# A minibinder against a methionine-centred patch of loops

A methionine in a surface loop lay at the heart of this site, among hydrophobic and polar neighbours. The target was a dinitrogenase iron-molybdenum cofactor biosynthesis domain-containing protein from an Acidobacteriota bacterium. All structures and binding effects here were predicted, and experiments might show otherwise.

Target sequence: MRVAIPLWEGRVSPVFDEASRILLVDVEQGRERHRREEALVAHNPFERAELFPRLGVEVLVCGMISQTQRAALSSAGIRIIPHICGSMDEVIGAVLDGRIESGALLMPGCGGDRVRRRRCRSAREKTRGVE

Starting binder, 63 residues: DPELNMRKFALREYAKMQARKGLSKEEIIKRLRRLIQSEMFKDYEPELVEWFNNITLDEILNQ

Predicted structure:
């Protein structure tokens, strides 16, 4: 499994759409096998959605992300774990331990509502929902 | 508001990172104003503009 993490000076970039570098982490059986840092030269959502599958990325762990960028990457088969903050070591540790979605590294104020409502529900269902 | 607080946090972290790149305070302010109007932030633009007008960049960078 290959995980992409947008970074700035050893921390998760706070705004994915403005990120200029990514860390690619190869994870197998809860262990890190390899990591490499690359310049993120693709600057629009559709170029990034073409690039990430070519890099073999399966999962994006990131900070803020636009819905346009999220939709393009999701349509390309990329799983997105958004609103994450912290150092690369904290984030990679949480990925390896299966704790990245526990809420421990969520940005302040992004709240448990996202966790309870499940991100995979459609916007139309969300609008009709009583949750 | 958790959604508003998350967006304020992201803007503070972005500002800190631009400052560490060596951007001037004027340039950082311009970039923050553009972000507030972008898709990720625009649904909270009135609240974010009010917050941004009532805080200095120095205060943002020290949080």
């Amino acid at each position: 499994m290959r995980v992409a993490i947008p970074l700035w000076e050893g921390r998760v970039s706070p705004v994915f759409d403005e990120a200029s570098r990514i860390l690619l982490v190869d994870v197998e059986q809860g262990r890190e096998r390899h990591r490499r840092e690359e310049a993120l030269v693709a600057h629009n959502p559709f170029e990034r959605a073409e690039l990430f599958p070519r890099l073999g990325v399966e999962v994006l762990v990131c900070g803020m992300i636009s819905q346009t960028q999220r939709a393009a990457l999701s349509s390309a088969g990329i799983r997105i774990i958004p609103h994450i903050c912290g150092s690369m070591d904290e984030v990679i540790g949480a990925v390896l331990d299966g704790r990245i979605e526990s809420g421990a590294l969520l940005m302040p104020g992004c709240g448990g509502d996202r966790v309870r409502r499940r991100r995979c529900r459609s916007a139309r269902e969300k609008t009709r929902g009583v949750e | 508001d958790p959604e508003l607080n998350m967006r304020k946090f992201a803007l503070r972290e972005y500002a800190k990172m631009q400052a560490r790149k060596g951007l001037s305070k004027e340039e950082i302010i311009k970039r923050l104003r553009r972000l507030i109007q972008s898709e990720m932030f625009k649904d909270y633009e009135p609240e974010l503009v009010e917050w941004f007008n009532n805080i200095t960049l120095d205060e943002i960078l020290n949080q």

The binder met the target mainly through its first helix and the loop after its second. Each step made two swaps in the parent, the best binder so far, and swaps were carried forward only when they improved on it.

## The first helix beside the target's methionines

Carrying p.Phe9Ile and p.Lys21Leu, the binder was predicted to bind far more weakly than the parent. Its Phe9 had rested against target Cys85, Met107 and Pro108, while Lys21 only grazed target Trp8. The variant could not be placed reliably, so losing the aromatic ring was only a plausible cause.

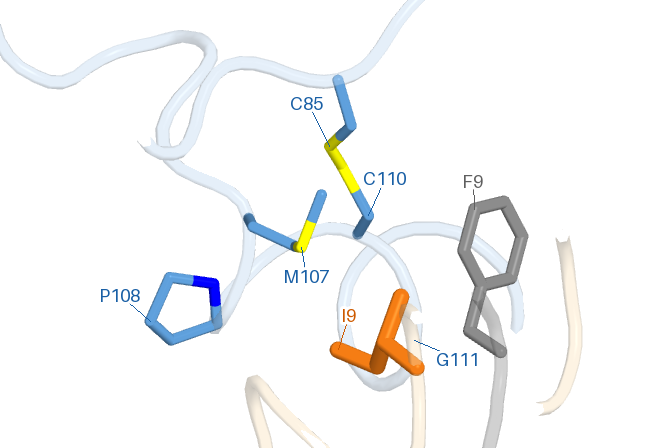
The p.Phe9Ile swap, with the old side chain gray, the new one orange and target residues, including Cys85, Met107 and Pro108, blue. In every panel, a dashed line is a polar contact in that particular model; the text counts only contacts that most of the models share.

The swaps p.Pro2Asp and p.Arg7Asp rendered the modelled binder less sticky toward the target. Position 2 let go of target Gly109, while Asp7 stayed against target Met64 and added a hydrogen bond to His83. The binder shifted, however, parting its Met6 from target Met64 and loosening its Glu39, which may have outweighed the new contacts.

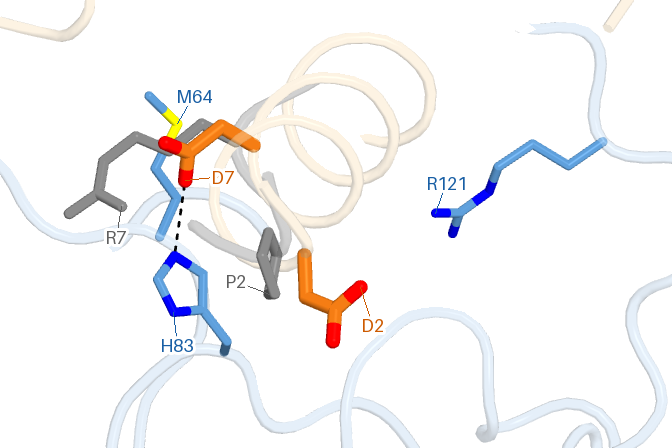
The p.Arg7Asp and p.Pro2Asp swaps with target Met64, His83 and Arg121, the parent overlaid on the new pose.

Together, p.Glu3Ile and p.Phe9Ala were predicted to be highly detrimental to binding. Binder Glu3 had little contact to lose. Ala9 reached target Pro108 but neither Cys85 nor Met107, and the binder moved, suggesting that a methyl group could not cover the surface the ring had occupied.

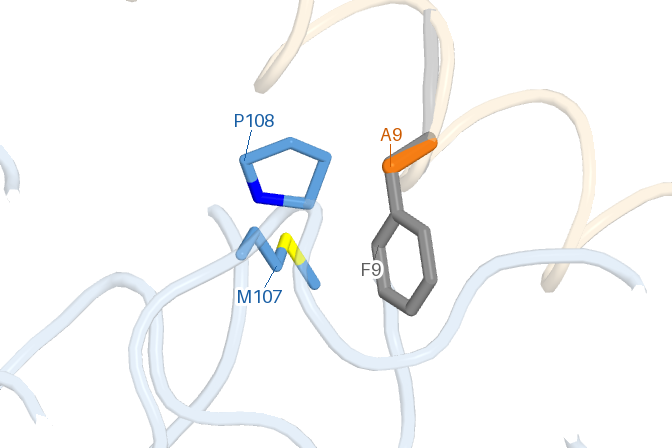
The p.Phe9Ala swap with target Met107 and Pro108, the parent overlaid on the new pose.

Incorporating p.Asp1Gln and p.Met6Leu reduced the computed affinity. Neither residue at position 1 made lasting contact. Leu6 still lay against target Met64, His83 and Met107, but lost Cys110 and a backbone hydrogen bond with Pro108. Branched leucine perhaps fitted less well than flexible methionine, although both are hydrophobic.

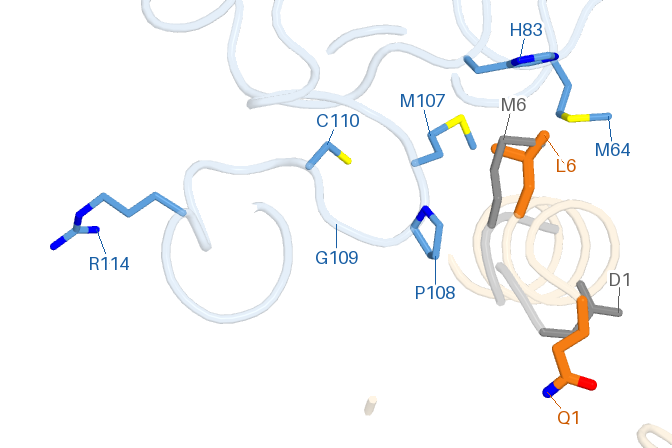
The p.Met6Leu and p.Asp1Gln swaps with target Met64, His83, Met107, Pro108 and Cys110.

## The hydrophobic centre shared by helix and loop

Given p.Met40Ser and p.Phe41Ile, the variant was expected to fall short of the parent in binding. In the binder's loop, Met40 had spanned target Val15, Asp17, Met64, Ile65 and Ser66, and Phe41 had leaned on Met64. Ser40 instead hydrogen-bonded to target Thr68, and Ile41 made only glancing contact. The binder shifted and its first helix lost some contacts, so shrinking these side chains seemed to have effects beyond the loop.

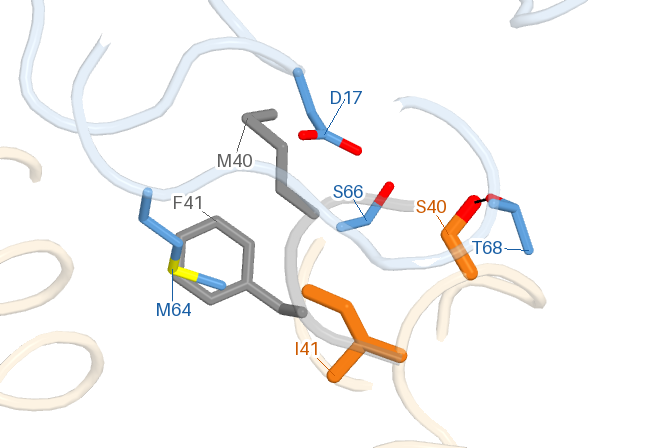
The p.Met40Ser and p.Phe41Ile swaps with target Asp17, Met64, Ser66 and Thr68, the parent overlaid on the new pose.

Between the parent and the variant with p.Phe9Arg and p.Glu13Ile, the better predicted binder was the parent, by far. This step put a charge where the ring had met a hydrophobic patch and replaced the glutamate lying against target Pro14. No dependable pose emerged to show which mattered more.

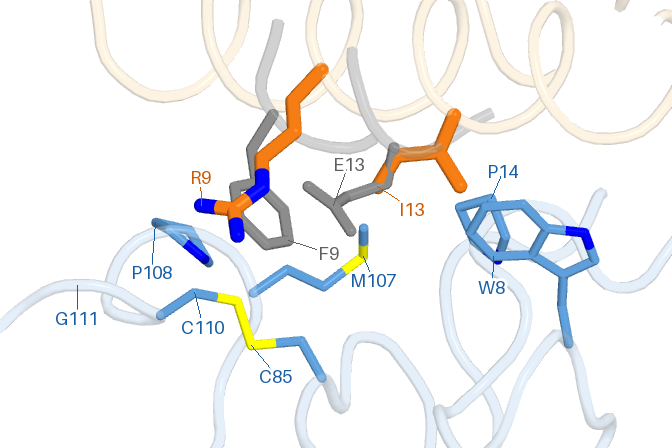
The p.Phe9Arg and p.Glu13Ile swaps with target Pro14, Cys85, Met107 and Pro108.

With p.Met6Ala and p.Phe41Trp, the binder formed a much weaker modelled interaction than the parent. Ala6 merely brushed the surface that methionine had covered. Trp41 reached target Val15 as well as Met64, but binder Glu39 lost its hydrogen bonds to the target's backbone. Either an unfilled space or a disturbed loop could have been responsible.

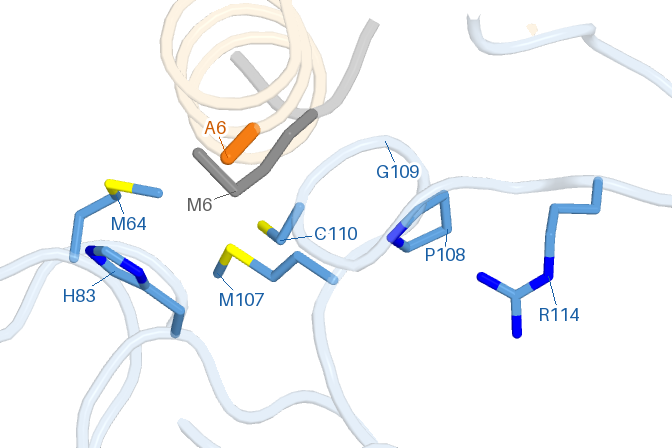
The p.Met6Ala swap with target Met64, His83, Met107, Pro108 and Cys110.

## The loop facing target Ser66 to Thr68

The pair p.Lys21Leu and p.Glu39Val left the binder far less sticky in the prediction. Position 21 skimmed target Trp8 as before. Binder Glu39 had hydrogen-bonded to target Thr68 and to the backbone of Gln67 and Thr68. Valine's side chain cannot form such bonds and found no stable contact, making it the likelier cause.

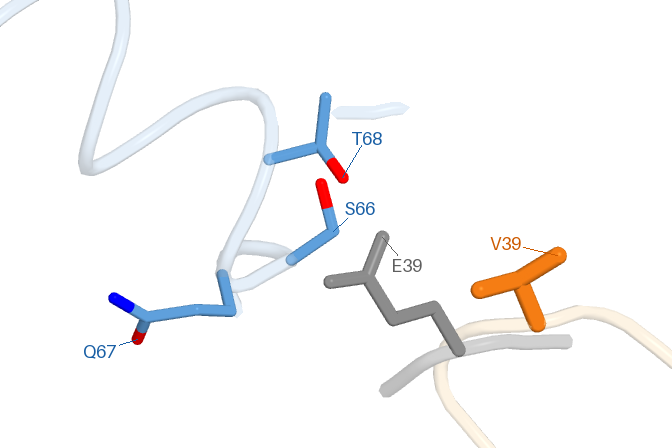
The p.Glu39Val swap with target Ser66, Gln67 and Thr68.

Combining p.Pro2Lys with p.Glu39Tyr was expected to harm binding severely. Lys2 lost the contact with target Gly109. Tyr39 lay against target Ser66 and hydrogen-bonded to Asp17, but this apparently did not make up for losing Gly109, Gln67 and Thr68.

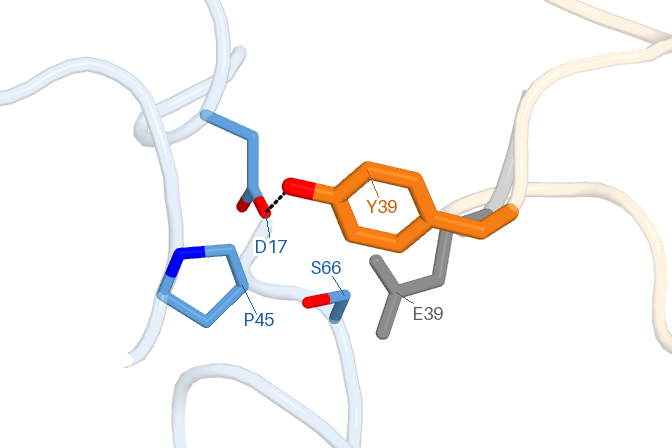
The p.Glu39Tyr swap with target Asp17, Pro45 and Ser66, the parent overlaid on the new pose.

Introducing p.Pro2Ser and p.Glu39Asn lowered the predicted affinity. Position 2 again came away from target Gly109, and Asn39 scarcely reached target Thr68. Being polar was not enough for asparagine to reproduce glutamate's hydrogen bonds.

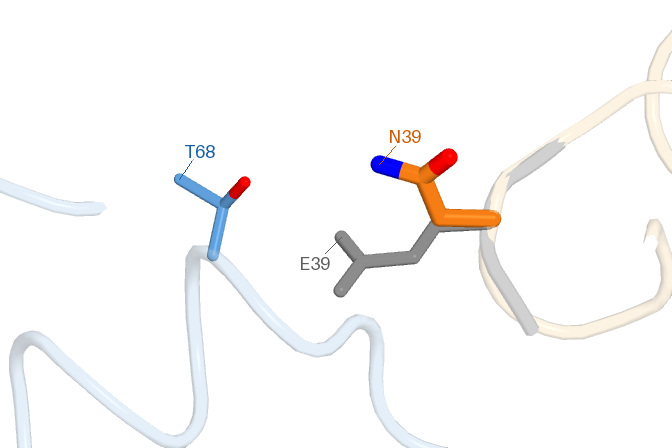
The p.Glu39Asn swap with target Thr68, the parent overlaid on the new pose.

Given p.Glu39Asp and p.Met40Thr, the variant was expected to surpass the parent in binding, and it became the new parent. Asp39 only grazed target Ser66 and Thr68. Thr40 kept target Met64, Ile65 and Ser66 but gave up Asp17 and Val15, the latter now met by binder Phe41. These sparser contacts did not readily explain the gain. The negative charge may have mattered, since aspartate alone among the replacements at 39 preserved it, but neither swap was tested separately.

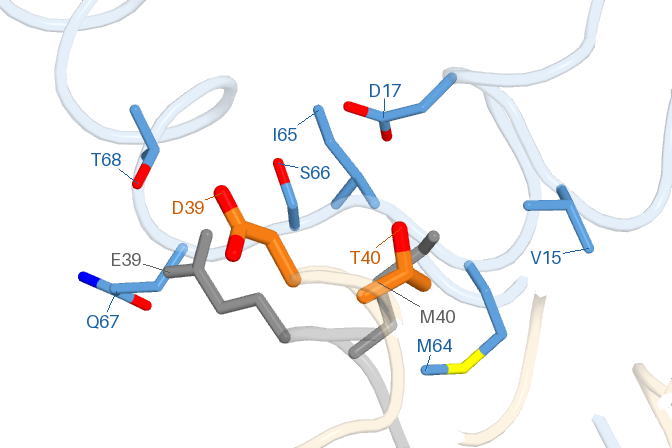
The p.Met40Thr and p.Glu39Asp swaps with target Val15, Asp17 and Met64 through Thr68.

## The first helix along target Trp8 to Glu18

Of the parent and the variant adding p.Met17Glu and p.Arg20Glu, the better predicted binder was the variant, so both swaps were carried forward. Binder Met17 had touched target Trp8 and Pro14, whereas Glu17 kept Trp8 and hydrogen-bonded to Ser13. Glutamate may have suited this spot because its methylenes can lie against a ring while its tip accepts a hydrogen bond. Position 20 lost its salt bridge to target Glu9, and the binder shifted, bringing its Pro2 against target Gly109 and its Met6 against Cys110. The credit belonged to the pair.

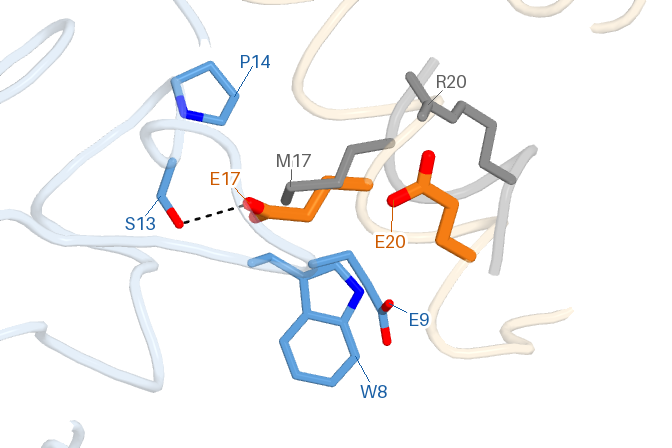
The p.Met17Glu and p.Arg20Glu swaps with target Trp8, Glu9, Ser13 and Pro14.

Carrying p.Tyr14Met and p.Lys16Arg, the binder made a far weaker computed interaction than this new parent. Position 16 lost only a faint touch on target Ser122. Met14 kept tyrosine's partners, target Val15 and Glu18, and added Pro14, yet binder Ala10 left target Met64 and Met107, and Pro2 left Gly109. The rigid ring may have helped seat the whole helix.

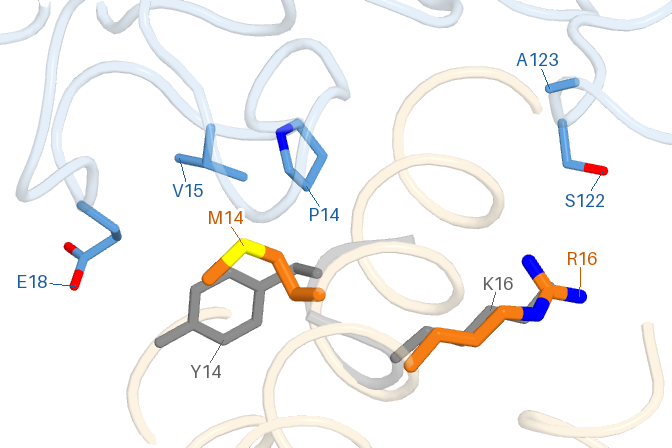
The p.Tyr14Met and p.Lys16Arg swaps with target Pro14, Val15, Glu18 and Ser122.

In the next step, p.Asn5Thr and p.Glu17Arg made the modelled binder less sticky. Thr5 settled against target Pro108 and Gly109, where asparagine had made little contact. Arg17 traded the bond to target Ser13 for one to the Val12 backbone and brought its positive charge near target Arg11, a possible source of repulsion.

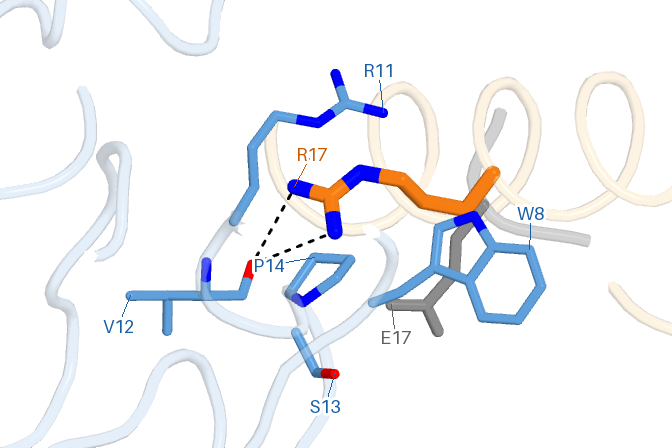
The p.Glu17Arg swap with target Trp8, Arg11, Val12, Ser13 and Pro14.

Pairing p.Glu13Asp with p.Glu17Arg was predicted to be strongly detrimental to binding. Arg17 again sat near target Arg11. The shorter Asp13 still touched target Pro14, but the binder moved, separating its Tyr14 from target Val15 and its Pro2 from Gly109. The larger loss could have reflected either Asp13 or the absence of Thr5.

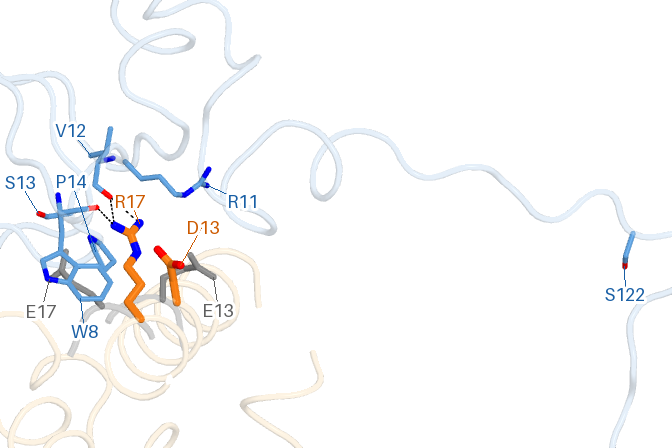
The p.Glu17Arg and p.Glu13Asp swaps with target Trp8, Arg11, Val12, Ser13 and Pro14.

Incorporating p.Glu17His and p.Phe41Trp sharply reduced the expected affinity. His17 stayed against target Trp8 but hydrogen-bonded to Arg11 instead of Ser13. Trp41 kept phenylalanine's partners, target Val15 and Met64, while binder Leu35 lost Val15, perhaps crowded out by the larger ring. Every replacement of Glu17 had forfeited the Ser13 bond, which suggested that it was useful.

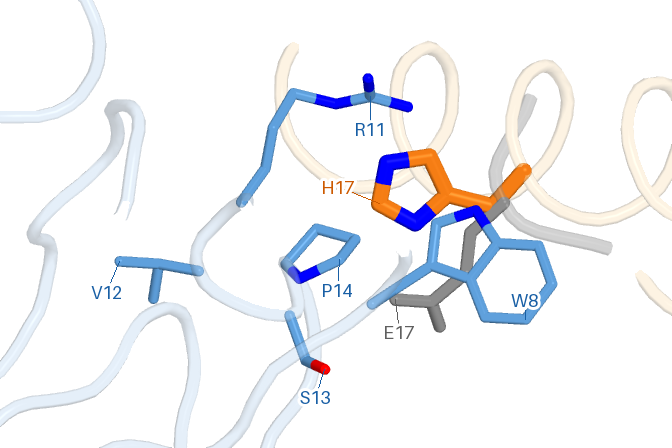
The p.Glu17His swap with target Trp8, Arg11, Ser13 and Pro14.

## The interface as a whole

The best design carried p.Met17Glu, p.Arg20Glu, p.Glu39Asp and p.Met40Thr. It was predicted to bind far better than the starting binder, with a confidently modelled interface.

Final sequence: DPELNMRKFALREYAKEQAEKGLSKEEIIKRLRRLIQSDTFKDYEPELVEWFNNITLDEILNQ

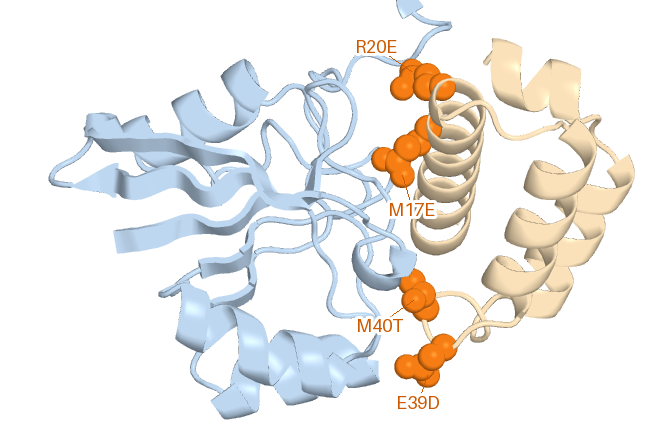
The final complex, with the target pale blue, the binder pale orange and the side chains that differ from the start as orange spheres.

The predictions favored a hydrophobic centre, with flexible Met6, aromatic Phe9 and small Ala10 covering the target's surface around Met64, Met107 and Pro108. Binder Tyr14, Leu35 and Phe41 gathered around target Val15, and Pro2 rested on target Gly109. At binder position 40, a compact threonine against target Met64 and Ser66 sufficed alongside Asp39.

At the edges, they favored acidic side chains facing hydroxyl groups. In the final model, binder Glu17 hydrogen-bonded to target Ser13, and Asp39 to target Thr68. Binder Arg34 also formed a salt bridge with target Glu18, while the one from position 20 appeared dispensable.

Because swaps came in pairs, lessons about single positions remained inferences. Within that limit, the predictions argued against replacing Pro2 or Met6, removing the rings at 9 or 14, exchanging Phe41 for isoleucine or tryptophan, removing the charge at 39, and putting arginine or histidine at 17.